Mutating a minibinder against a bacterial glyoxalase-domain protein

A tryptophan, set beside a proline in a loop, was the landmark of the site on the target, a bacterial glyoxalase/fosfomycin resistance/dioxygenase domain-containing protein. All structures and binding outcomes here were computed; none was measured.

Target sequence: MANLNTVEIKSFVPAQDFELSQRFYQTIGFEMVSEFDGIAYFKSGSCSFLLQDFYEPVHCNNFLMHLLVEDAQSWYSFILGLNLDKEFGVKVTELIEQPWGMLEFCLTDPSGVLWRIGENQ

Starting minibinder, 68 residues: GPVAEFDALYDRLMATEDSAEAVELFRQMVELVKRYGAKGRERKFREANARAQRLYNQGVIQEFRDNQ

Modelled complex:
Amino acid sequence: MANLNTVEIKSFVPAQDFELSQRFYQTIGFEMVSEFDGIAYFKSGSCSFLLQDFYEPVHCNNFLMHLLVEDAQSWYSFILGLNLDKEFGVKVTELIEQPWGMLEFCLTDPSGVLWRIGENQ
Amino acid sequence: GPVAEFDALYDRLMATEDSAEAVELFRQMVELVKRYGAKGRERKFREANARAQRLYNQGVIQEFRDNQ
């Protein structure tokens, strides 16, 4: 049998202002593990992604990330307490129990990338 | 009956492009499934779930653009 085991899957998340996006993700609790030549590697526990210094409006404005968390209320309260709109100009929805069984909210990053952050109910 | 009501909600959900309407229609479908079960309607329930989430994503994206 061929070895088809996987190790990790990551998205390349676009950034209009690469350094501003780096600060944003560190502020919301991701660790920047490494950065080189327009690619930054971010982790939180077992979750990870790559931030790229690349921006196309149609691509970025339709880019979605889904983050499944253990406690959506804690994340929501944490995010609200950071007052992100002042430095980053980002938007946060209300925390809502959706009919698909997710307690969730949405958060944009500074480039317009949409994050759905939620907890299975 | 509840089967006819479920099918009517499904048909309306498949016809709408309005994200708030789609989410509300699916919420009503979830309430029917909670009370009466989903036997024989599992595929339609999965399709409704997928469509409601797709329209919700599009609605949130559009709302954020409009408030840029």

At the start, the binder's second helix met the target's Pro99 and Trp100 loop through Val23, Phe26, Arg27 and Val30. Its third helix ran from that loop across the target's strands, passing Arg116, Cys106, Leu114 and Thr108. Each candidate was made from, and compared with, the parent sequence, meaning the best design at that point.

1. Predicted affinity for V60S: a decline from the parent sequence. In the binder's third helix, Val60 had rested against target Cys106 and Leu114, which serine hardly reached. A small polar side chain probably covered this nonpolar patch poorly. Binder Tyr56 gained contact with target Arg116, while binder Arg65 lost its hydrogen bond to the target's Asn61 backbone. Valine stayed.

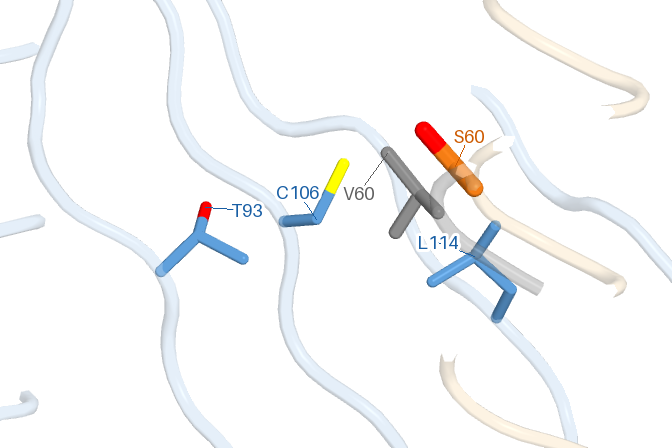
V60S, with the old side chain in gray, the new one in orange, and target Thr93, Cys106 and Leu114 in blue. Each close-up shows one of several predicted models, with close polar atoms joined by dashes; only those that persist from model to model count as bonds in the text.

2. V30Y was predicted to weaken binding. Tyrosine lay against target Pro99 from the second helix, as valine had, and the distant binder Arg65 lost a hydrogen bond to target Asn62. The local contacts did not explain the decline, though the larger ring may have fitted awkwardly beside the loop. The mutation was dropped.

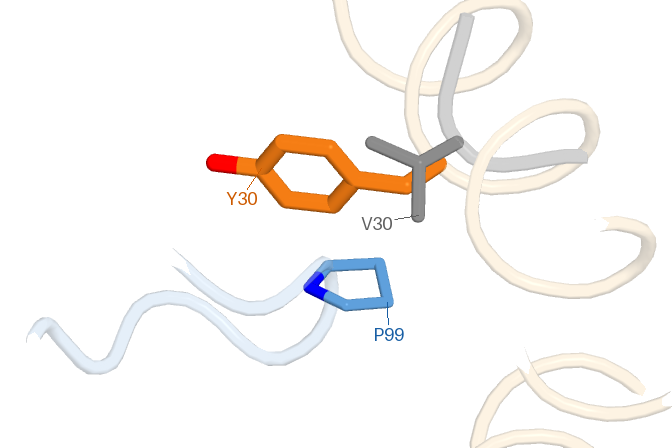
V30Y beside target Pro99.

3. Following Q53E, modelled binding was essentially unaltered. Gln53, in the binder's third helix, had touched target Trp100 and hydrogen-bonded to Arg116. Glutamate, similar in length, kept the tryptophan contact and lay against the arginine in a salt bridge. The cost of stripping water from a charged group may have offset the added attraction. The parent sequence kept glutamine.

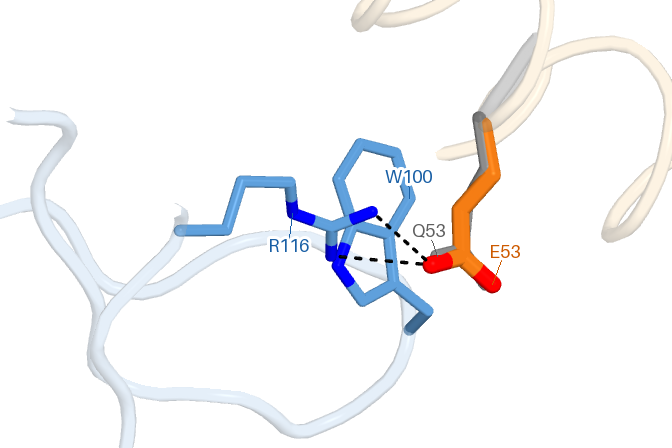
Q53E with target Trp100 and Arg116.

4. Y56T was flagged as probably looser than the parent sequence in the prediction. From the third helix, binder Tyr56 had hydrogen-bonded to target Gln98 and contacted Trp100 and Cys106. Threonine retained only Trp100, suggesting that a hydroxyl without the ring's reach could not span loop and strand. Binder Ala52 came against Trp100, and binder Arg27 lost its bond to the target's Glu97 backbone. Tyrosine was retained.

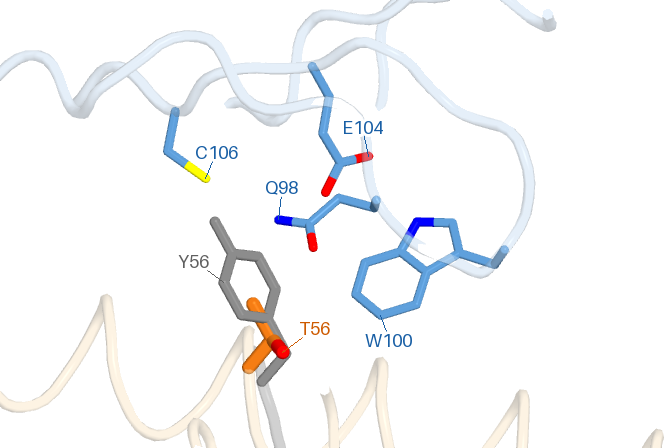
Y56T among target Gln98, Trp100, Glu104 and Cys106.

5. Together, F26W, Q53F and V60I amounted to a large downgrade in predicted binding. In the parent sequence, Phe26 had met the target's Pro99 and Trp100, Gln53 its Trp100 and Arg116, and Val60 its Cys106 and Leu114. The candidate could not be placed reliably on the target, so no new contacts could be read. Crowding by larger side chains and loss of the glutamine's hydrogen bond were both plausible, but no single mutation could be blamed. All were discarded.

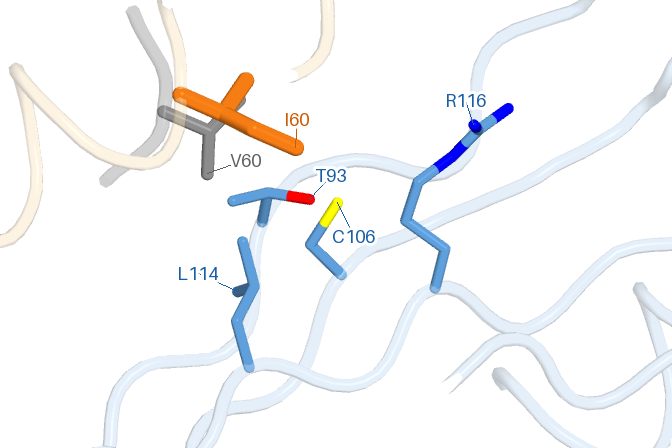
V60I with target Thr93, Cys106, Leu114 and Arg116.

6. Computed affinity for A52F: a steep decline from the parent sequence. Binder Ala52, in the third helix, had only grazed target Trp100, and with phenylalanine no dependable binding arrangement emerged. The alanine's light contact may have concealed a space too small for an aromatic ring. Alanine stayed.

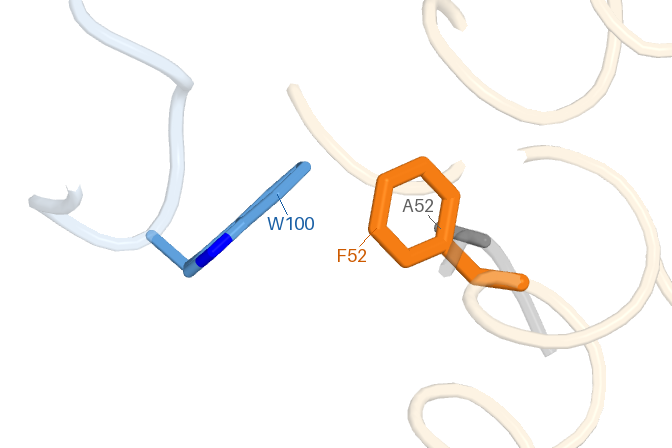
A52F near target Trp100.

7. F64Q improved predicted binding. Late in the binder's third helix, Phe64 had contacted target Lys91, Thr93, Thr108 and Leu114, with its backbone hydrogen-bonded to Lys91. Glutamine settled against Thr108 and hydrogen-bonded to it, while binder Arg65 lost its bonds to target Asn61 and Asn62. An amide suits a threonine hydroxyl, but the shrunken set of contacts did not readily explain the gain. This candidate became the parent sequence.

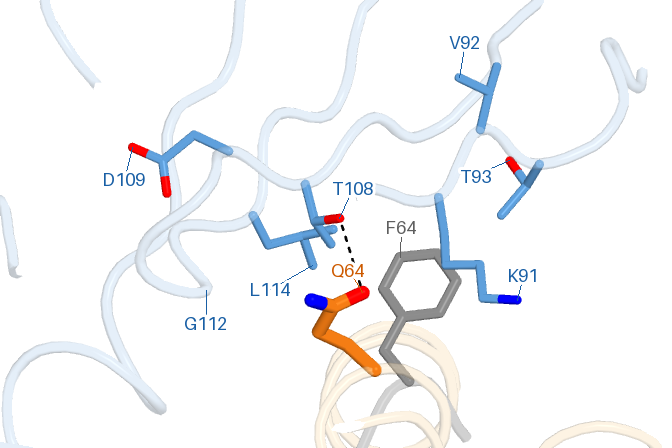
F64Q with target residues including Lys91, Thr93, Thr108 and Leu114.

8. Following N57S, computed binding was reduced. Both asparagine and serine at this third-helix position hydrogen-bonded to target Arg116, but binder Arg27 lost its bond to the target's Glu97 backbone. The shorter serine may have required a small shift of the binder to reach the arginine. The mutation was not carried forward.

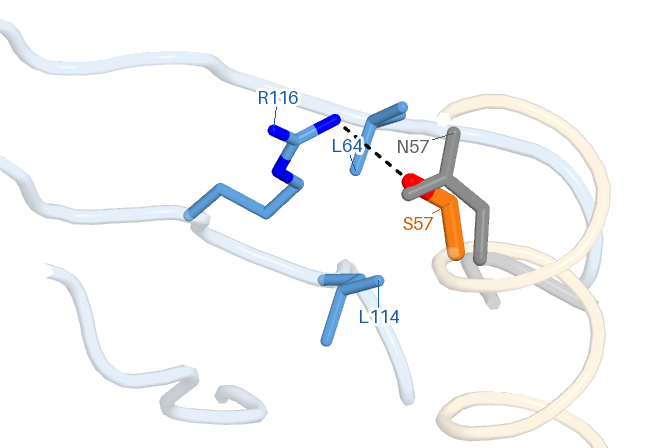
N57S with target Leu64, Leu114 and Arg116.

9. The prediction flagged F26V as probably far looser than the parent sequence. Binder Phe26 had extended from the second helix to both Pro99 and Trp100 of the target, whereas valine reached only the proline. A broad aromatic face seemed well suited to these neighbouring rings, and valine's poorer helix propensity could have added to the cost. Phenylalanine remained.

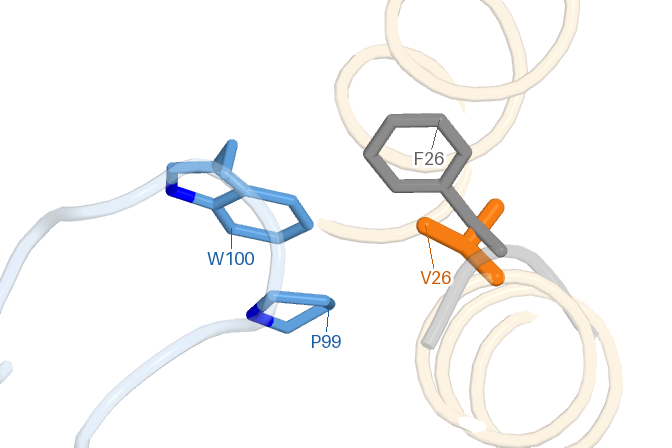
F26V beside target Pro99 and Trp100.

10. R27E read as a major downgrade to modelled binding. Arg27, in the binder's second helix, had lain along target Pro99 and hydrogen-bonded to the Glu97 backbone. Glutamate preserved the proline contact but could not donate that bond, and it brought negative charge near an acidic residue. New hydrogen bonds from binder Gln64 to the target's Gly112 backbone and from binder Arg65 to target Asn62 evidently did not compensate. The parent sequence stood.

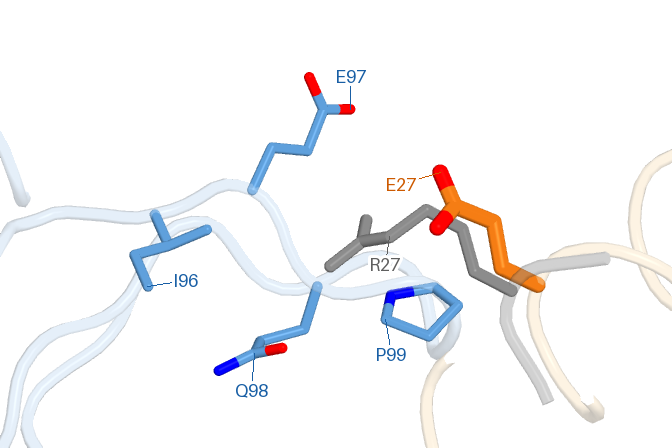
R27E with target Ile96, Glu97, Gln98 and Pro99.

11. Expected affinity for R27L: a sharp fall from the parent sequence. Leucine likewise touched target Pro99 without bonding to the Glu97 backbone, and binder Tyr56 gained packing against target Gln98. Since a neutral replacement also fared badly, charge repulsion could not account for both results; the missing hydrogen bond was the likelier common cause. Arginine was kept.

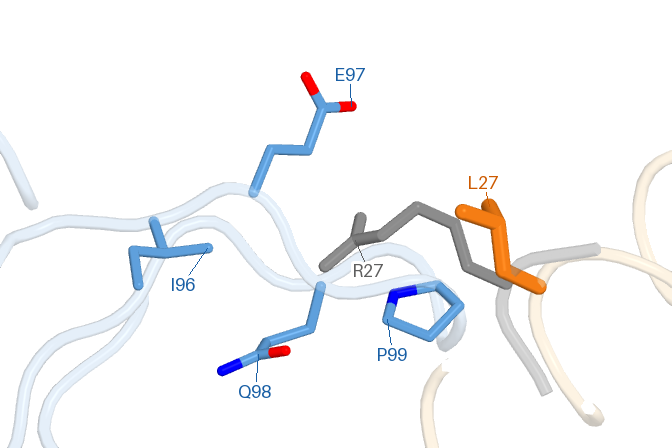
R27L alongside the target stretch from Ile96 to Pro99.

12. V33I, F45L and N49A, made together, greatly weakened predicted binding. Binder positions 33, in the second helix, and 45, in the third, had no persistent target contact before or after. Binder Asn49 had brushed target Trp100, and alanine made no lasting contact. Binder Val30 also came away from target Pro99. Altered packing between the binder's helices might have been responsible, but the mutations were not tested separately. None was kept.

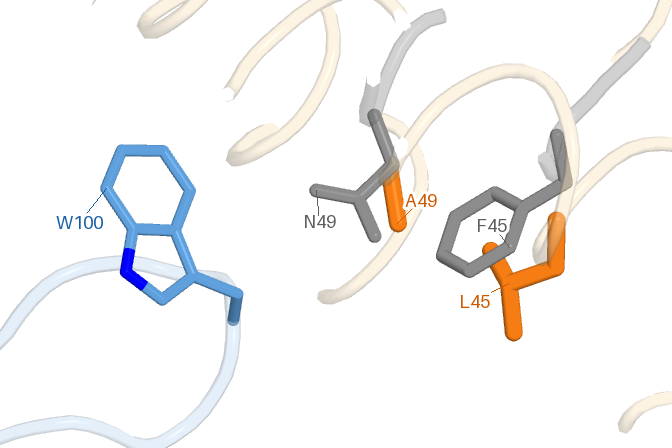
N49A and F45L with target Trp100.

13. Following V30W, predicted binding was reduced. Despite its size, tryptophan only skimmed target Pro99, against which binder Val30 had sat closely. Taken with the earlier tyrosine, this suggested that the position suited a compact side chain better than a large aromatic one. Valine stayed.

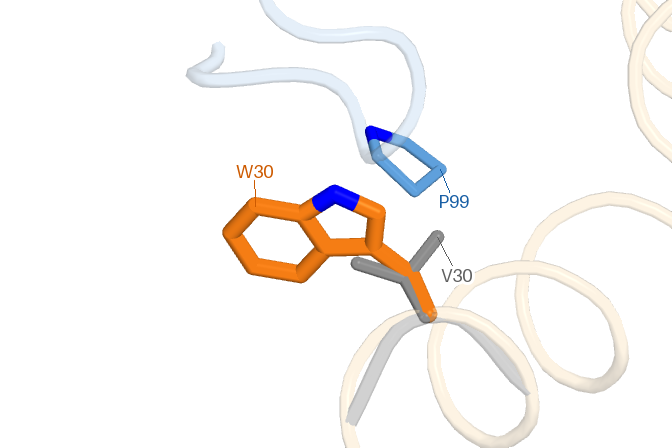
V30W next to target Pro99.

14. Q53V was flagged as likely to be much looser than the parent sequence in the model. Valine still touched target Trp100 but lost the glutamine's hydrogen bond to Arg116. Other contacts shifted: binder Tyr56 traded target Cys106 for Arg116, binder Ile61 left target Leu114, and binder Gln64 engaged target Gly112. Because glutamate had been tolerated, position 53 appeared to need an acceptor long enough to reach the arginine. The mutation was rejected.

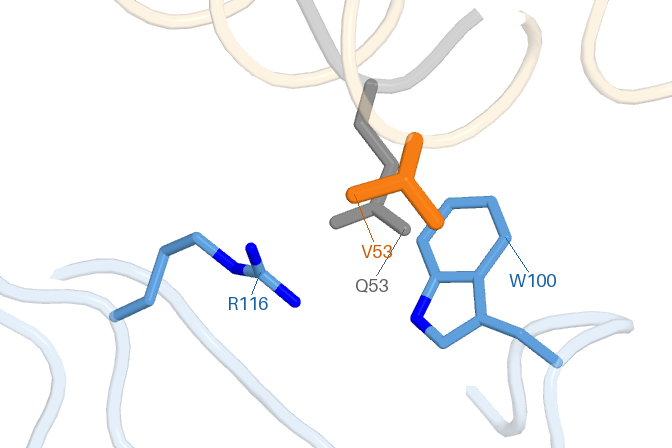
Q53V with target Trp100 and Arg116.

15. I61R counted as an upgrade to predicted binding. In the third helix, binder Ile61 had contacted only target Leu114. Arginine kept that contact, lay against target Asn61 and Asn62, and hydrogen-bonded to the backbones of target Asn61, Phe63 and Gly112. Its aliphatic stem probably stood in for isoleucine while its guanidinium reached available carbonyls. Binder Asn57 also gained contact with Leu114, and binder Gln64 bonded to the target's Lys91 backbone. This became the parent sequence.

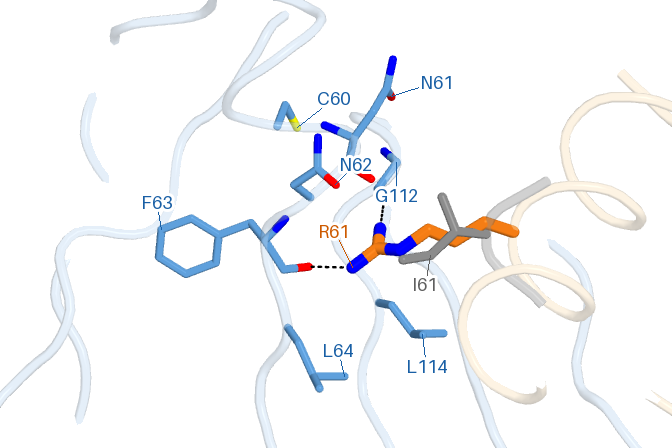
I61R with target residues including Asn61, Asn62, Phe63, Gly112 and Leu114.

16. Predicted affinity for N57T, E63D and Q64F together: an improvement over the parent sequence. Binder Thr57 contacted target Leu64, giving up the asparagine's contact with Leu114 and bond to Arg116. Binder position 63, also in the third helix, had no consistent target contact with either acid. The restored binder Phe64 exchanged glutamine's bond to the Lys91 backbone for broad packing across target Lys91, Val92, Thr93, Thr108 and Leu114. Binder Asn67 regained its backbone bond to Lys91, while binder Arg61 lost its Gly112 bond and its packing against target Asn61. Greater nonpolar coverage may have helped, though this candidate alone could not apportion credit. All three mutations were carried forward.

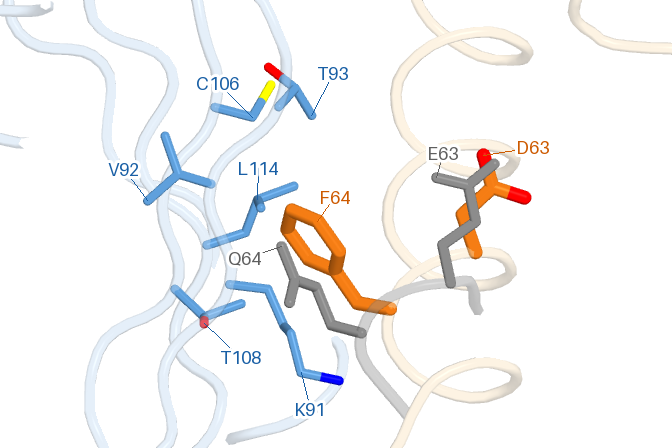
Q64F and E63D with target Lys91, Val92, Thr93, Cys106, Thr108 and Leu114.

17. F64Q, made in the new parent sequence, weakened computed binding. Glutamine again touched and hydrogen-bonded to target Thr108, but the ring's wider packing disappeared, as did binder Val60's contact with target Thr93 and binder Asn67's bond to target Lys91. The same mutation had been favored in candidate 7, so its effect apparently depended on the neighbouring binder positions 57, 61 and 63, which had since changed. Phenylalanine stayed.

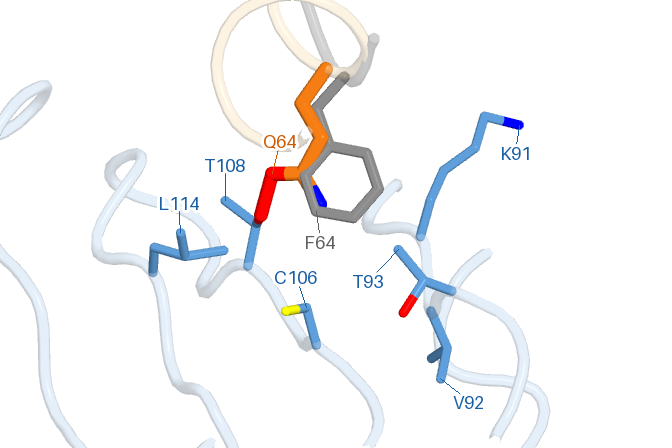
F64Q with target Lys91, Val92, Thr93, Cys106, Thr108 and Leu114.

The best design overall was candidate 16, which differed from the start by N57T, I61R and E63D. It was predicted to bind far better than the starting design, with a confidently modelled interface.

Final sequence: GPVAEFDALYDRLMATEDSAEAVELFRQMVELVKRYGAKGRERKFREANARAQRLYTQGVRQDFRDNQ

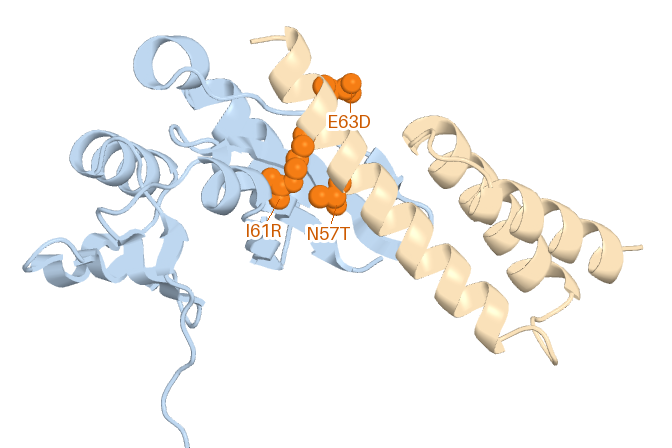
The final complex, with the target in pale blue, the binder in pale orange, and side chains that differ from the start as orange spheres.

Around the target's Pro99 and Trp100 loop, the predictions favored an aromatic ring at binder position 26, a compact valine at 30, and an arginine at 27 able to bond to the target's Glu97 backbone. Binder Val23 also lay against this loop but was never varied. On the third helix, they favored glutamine or glutamate at 53 to pair with target Arg116, and tyrosine at 56 to span target Gln98, Trp100 and Cys106.

Across the target's strands, the predictions favored a nonpolar valine at binder position 60 and an arginine at 61 that both covered target Leu114 and reached the target backbone. Phenylalanine was preferred at 64 once binder Thr57, Arg61 and Asp63 were present, although the separate worth of Thr57 and Asp63 remained unknown. The predictions argued against large aromatics at binder positions 30 and 52, against the smaller replacements tried at 26, 56 and 60 or serine at 57, and against removing the hydrogen-bonding groups at 27 and 53. They also counselled caution with combined mutations at positions that scarcely met the target.